# Reshaping a minibinder against a Phytohabitans phosphatase

A proline set among arginines marked this site on a protein-tyrosine-phosphatase from Phytohabitans, its nonpolar ring exposed on a positively charged surface.

Target sequence: MLLFVCQGNLCRSPMAEFLARSTAGGTVVSAGTHAVAGRTMHPHAMSALAEEGIDASSFRSRTLDSSLAAAATLTLTATREQRAACTRLAPRQLGRVFTLRQFARLLDATGLRGLTDVDSVLAAVTAVRGNIQPVPTSHDEIADPVHGTLDDMRACMRLTRRSLRSVLAVVKLP

Starting minibinder, 82 residues: MSRVERRLRRRLRRGRGLDRLVDQLLAFAERVAGTNPQAEEVIQFLRAARRRGVPADRILLLIYQGLIAEDPEFERAFDRML

The two are predicted to dock like this:
């Protein structure tokens, strides 16, 4: 199970879920650290996905809990704060939790090219971490578009798709 | 495997003073919390893992591979603790 996490589960993590589901095998889900369960996706996010031919009208938001955090094979978050929240809920998962942009950056550094099982990917990522220079926080995060325009949401989706393209070209979901 | 990870794994096999090593790492993280942006995440992980009964040897390997290895300030400090 691939888990995407953001704050509200209305914009960033739902878009990541639906973009990834359209290309990946296996189970893809999303949740929010401060989500109210059962809400529909933000209207701008639904519109941006619809422009790509993706119908998200069935989406309902989820609250992140320790059971969901512990069950994920790989967790990809929008921000470092959400990464920290996941590892507080499930500390044994520390080696399986990254921001989406961080993971794409680390994965590029591994030089892996083609679908690889997730545990082999994580081993390769671990091997390169000590040789990678730190980056400013903003380079590893996706800003919250909830109060922005539809164009802000489209930009958020493009950034998300760029990072996901790198991840899904290499990570083989079970 | 990095030189620091090899030293860590040797320390883990000996099995002595691992809780003290976690305490030293926590204290260092608290000292640098005003300047190192990763420090709060290190503090919160160490406290959460102990609260949930994660053994000290597993805590140390998890945090080294997940947080410390990519942060030069933490890696240098951790190396000195080993």

Nothing was measured at the bench; all structures and binding outcomes were computed. Each design was built on the template, meaning the best sequence so far. Replacements were all in the binder, and target residues are labelled as such.

## Q44->I + R52->Q

On binder helix 3, Q44 lay against target R88, and R52 against target P91. The variant's predicted engagement with the target intensified, and it became the template.

I44 kept the contact with target R88, while Q52 stayed on target P91 and added hydrogen bonds to the backbone of target R88 and L89. Those bonds, the reduced positive charge or isoleucine's nonpolar packing could each have helped.

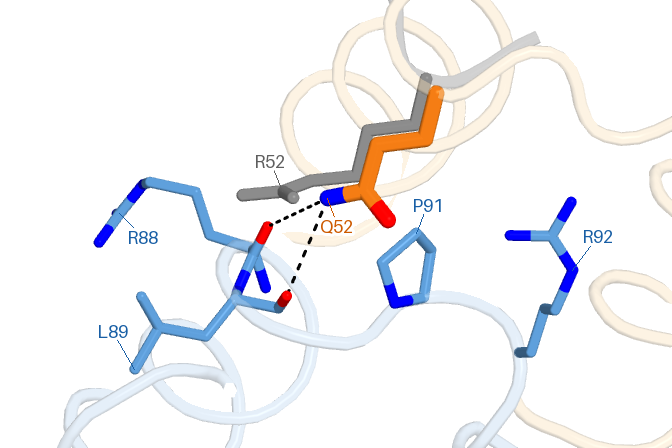
R52->Q beside target R88, L89, P91 and R92, with the old side chain gray, the new one orange and the target's residues blue. Dashes in these pictures mark polar contacts in a single prediction; the text follows the consensus of the predictions, so the two can differ.

## E41->N + F45->Y + A49->I

Along helix 3, E41 formed salt bridges with target R80 and R83, F45 covered target P91 and L94, and A49 met the same proline. The set amounted to a large downgrade to predicted binding.

No reliable bound arrangement emerged. Lost charge pairing or crowding at the proline may have been responsible.

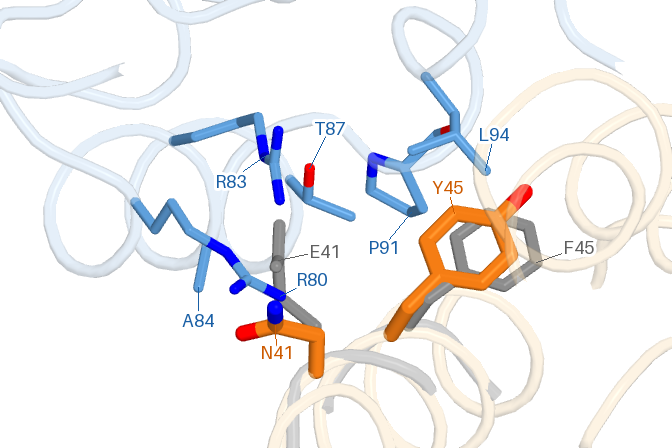
E41->N + F45->Y laid onto the earlier pose, near target R80, R83, P91 and L94.

## Q65->S + G66->M

On helix 4, Q65 rested on target T126, and G66 made a backbone hydrogen bond to target R129. Relative to the template, the pair made the modelled interaction much weaker.

S65 made a backbone hydrogen bond to target R129, and M66 reached target L94, G95 and F98. However, A48, A49 and Q52 lost contacts, suggesting that the methionine found room by displacing helix 3.

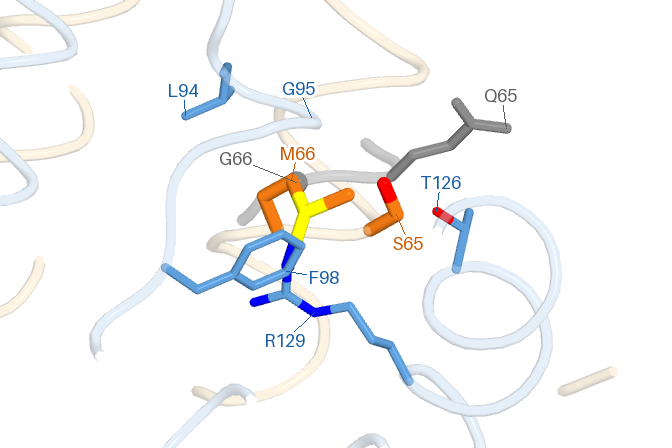
Q65->S + G66->M with target L94, G95, F98, T126 and R129.

## A49->Y + A69->N + E70->V

A49 touched target P91. In the loop after helix 4, A69 grazed target R129 and G130, and E70 formed a salt bridge with that arginine. Introducing these replacements brought a steep decline in expected binding.

The binder could not be placed with confidence. Valine cannot form a salt bridge, and tyrosine may have been too bulky at position 49.

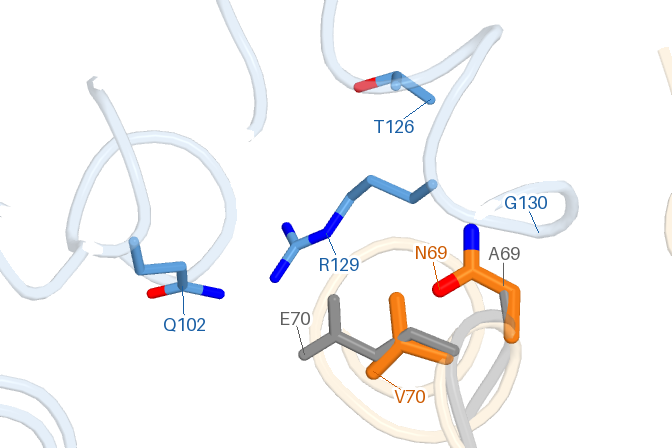
A69->N + E70->V overlaid on the earlier pose, near target Q102, T126, R129 and G130.

## I63->M + Q65->S

I63, on helix 4, only brushed target L94, while Q65 leaned on target T126. What the pair produced was far weaker predicted binding.

M63 remained marginal, and S65 traded the contact with target T126 for a backbone hydrogen bond to target R129. Losing the glutamine's packing may have mattered, but such small changes hardly explained the size of the drop.

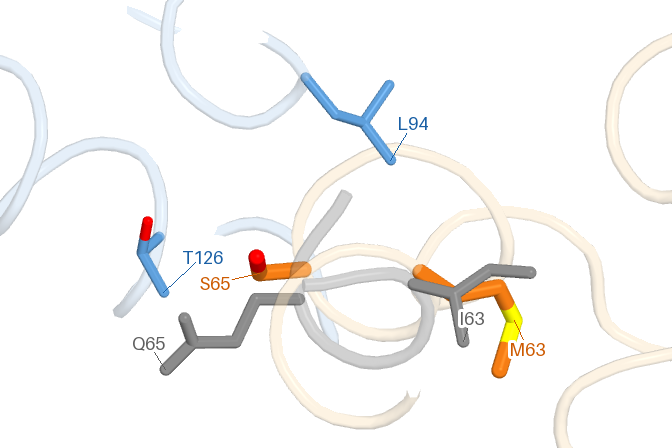
I63->M + Q65->S with target L94 and T126.

## E41->L + I44->V + F45->G

E41 paired with target R80 and R83, I44 lay along target R88, and F45 sat over target P91 and L94. This variant's computed engagement faded sharply.

Its position on the target was uncertain. Removing both the acid and the ring probably stripped helix 3 of its grip, and glycine may also have loosened the helix.

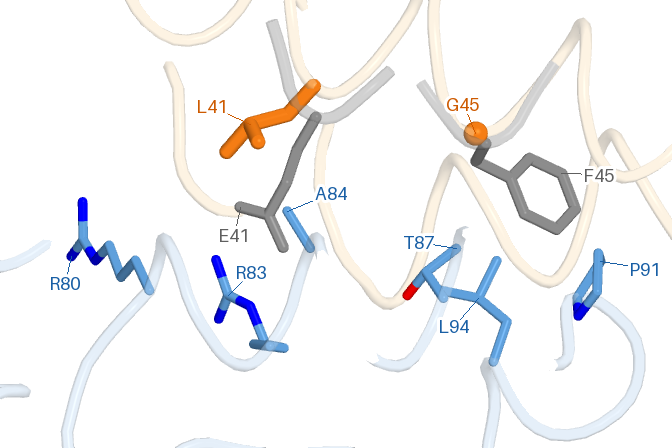
E41->L + F45->G near target R80, R83, P91 and L94.

## F45->Y + A48->E + E70->I

F45 contacted target P91 and L94, A48 sat against target R88, and E70 paired with target R129. The combination read as a severe downgrade to modelled binding.

No dependable complex was found. An acid offered near target R88 apparently could not offset the other changes, or itself fitted poorly in alanine's place.

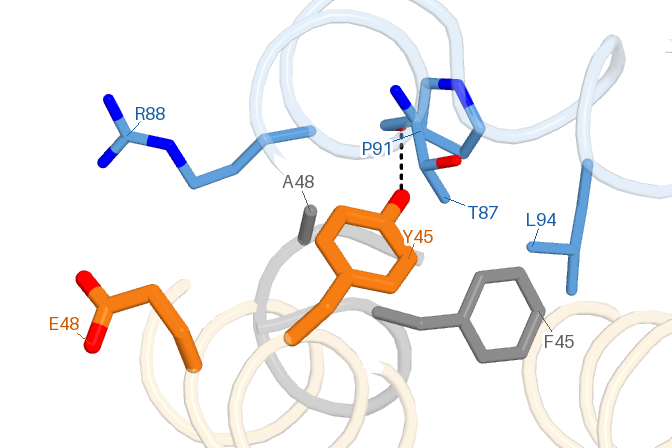
F45->Y + A48->E with target T87, R88, P91 and L94.

## E41->N + F45->Y + E70->G

E41 held target R80 and R83, E70 held target R129, and F45 covered target P91 and L94. Compared with the template, these replacements made the predicted interaction far weaker.

The binding geometry was unresolved, plausibly because both acids were gone. Every design carrying Y45 had also lost an acid, so tyrosine's own effect remained unknown.

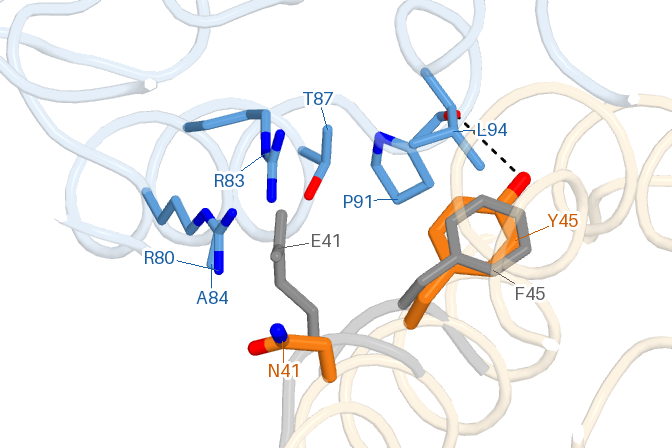
E41->N + F45->Y near target R80, R83, P91 and L94.

## Q24->R + I63->A + E75->D

Q24 on helix 2 and E75 on helix 5 had no lasting contact with the target, and I63 skimmed target L94. Introducing the three gave an improvement in computed binding, and they were carried forward.

The new side chains stayed just as peripheral, but Q52 gained a backbone hydrogen bond to target R92. The helices may have settled differently, though no single replacement could be credited.

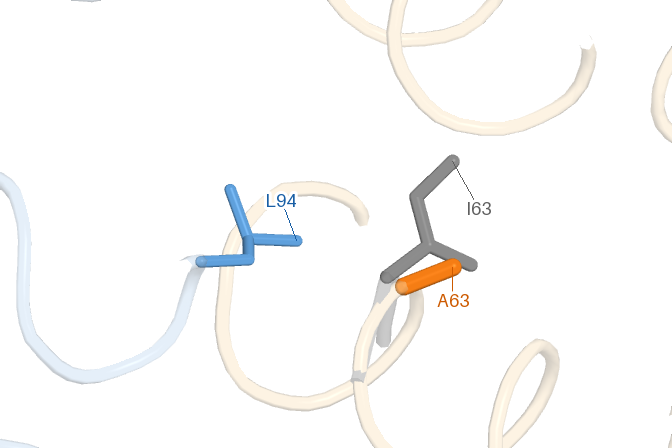
I63->A beside target L94.

## Q38->F + F45->L

On helix 3, Q38 hydrogen-bonded to target R80, and F45 nestled among target T87, P91 and L94. What these replacements produced was much weaker expected binding.

No convincing placement was obtained. Phenylalanine lacks glutamine's hydrogen-bonding amide, and leucine may have covered the nonpolar patch less well than a flat ring.

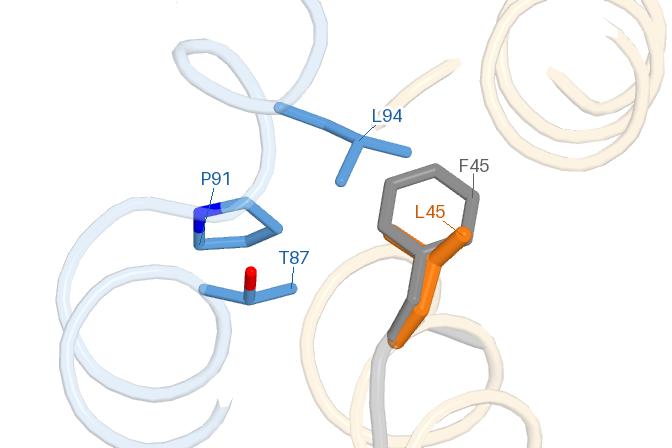
F45->L with target T87, P91 and L94.

## I44->D + A48->F + Q65->S

I44 touched target R88, A48 fitted against target R88 and P91, and Q65 met target T126. The variant's predicted engagement fell away steeply.

Its contacts could not be assigned reliably. Aspartate may have sacrificed packing along the arginine's stem, and phenylalanine may have overfilled position 48. Q65->S again accompanied a loss, but was never tested alone.

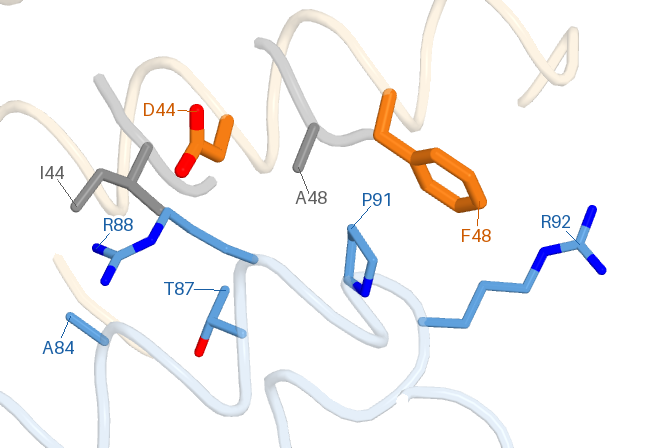
I44->D + A48->F near target A84, T87, R88, P91 and R92.

## I44->L + E70->Q

I44 rested on target R88, and E70 was salt-bridged to target R129. The pair counted as a major downgrade to predicted binding.

Although both replacements roughly preserved size, no trustworthy bound structure resulted. Neutralizing E70 seemed the likelier cause, consistent with the valine, isoleucine and glycine variants there, but leucine's different branching could have contributed.

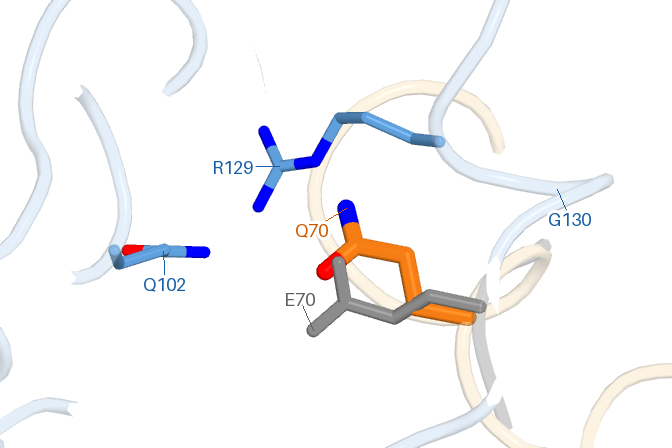
E70->Q superimposed on the earlier pose, near target Q102, R129 and G130.

## R51->A + R58->A + F74->L

R51, R58 and F74, on helices 3, 4 and 5 respectively, made no persistent target contact. Relative to the template, replacing them made the modelled interaction stronger, and this design became the new template.

The new residues also stayed clear of the target, so contacts did not explain the gain. Removing arginines may have eased long-range repulsion from the positive site; in the starting design, R58 had lain near target R92.

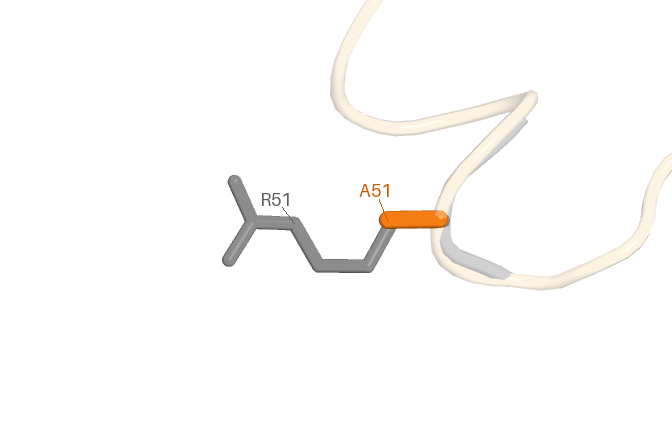
R51->A, with no target residue close enough to draw.

## F45->W + A49->W + Q52->W

F45, A49 and Q52 surrounded target P91, with Q52 also making backbone hydrogen bonds to target L89 and R92. Introducing tryptophan throughout led to a large decline in computed binding.

The variant found no well-defined seat. So much bulk probably crowded the proline, and the glutamine's amide was lost too.

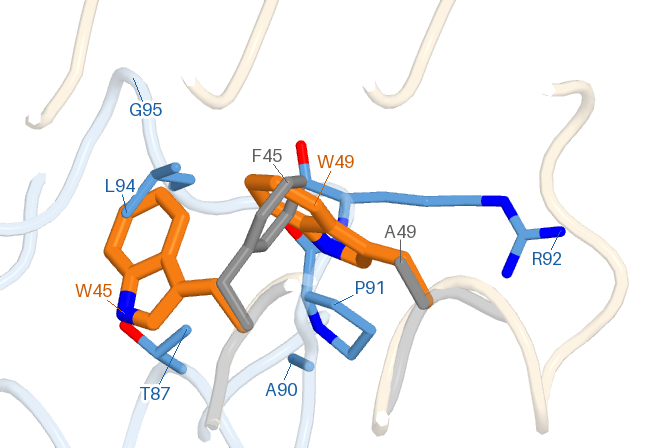
F45->W + A49->W laid onto the earlier pose, around target T87, P91, R92 and L94.

## P37->E + E41->D + F45->W

P37, on helix 3, scarcely reached target R80, E41 paired with target R80 and R83, and F45 covered target T87, P91 and L94. What this set produced was essentially unaltered predicted binding, so the template stayed.

E37 gained a salt bridge to target R80 and a hydrogen bond to target T137, and D41 preserved the charge pairing. W45 kept the ring's packing and hydrogen-bonded to the backbone of target P91, while A48 lost touch with that proline. Gains and losses may have cancelled.

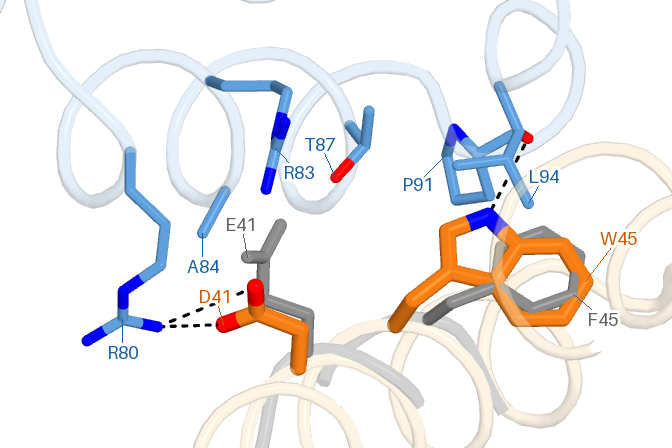
E41->D + F45->W with target R80, R83, T87, P91 and L94.

## Q24->R + Q44->I + R51->A + R52->Q + R58->A + I63->A + F74->L + E75->D

The best design was the thirteenth, which inherited the replacements of the first and ninth. Its predicted binding was far better than the starting design's, and its interface was modelled with confidence.

Final sequence: MSRVERRLRRRLRRGRGLDRLVDRLLAFAERVAGTNPQAEEVIIFLRAARAQGVPADAILLLAYQGLIAEDPELDRAFDRML

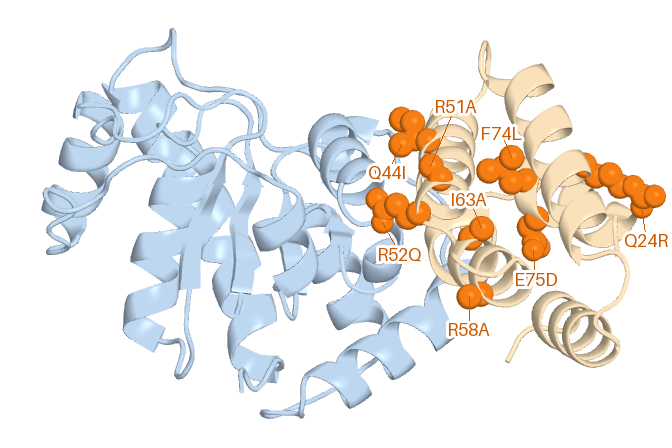
The final complex, with the target pale blue, the binder pale orange and side chains that differ from the start as orange spheres.

The predictions favored acids at both ends of the interface: binder position 41 facing target R80 and R83, supported by hydrogen bonds from Q38, and E70 facing target R129. Between them, they favored an aromatic ring at 45 over target T87, P91 and L94. Glutamate at 41 and phenylalanine at 45 were retained, though aspartate and tryptophan were tolerated together alongside E37.

Around that ring, the preferred binder had isoleucine at 44 against target R88, small residues at 48 and 49, and glutamine at 52 to reach the target backbone. On helix 4 it kept Q65, G66 and L67 against target T126, R129 and L94 respectively. The computed results argued against neutralizing either acid, adding bulk at 48, 49 or 66, or keeping spare arginines near this positive surface. Because replacements always came in groups, each of these preferences remained an inference.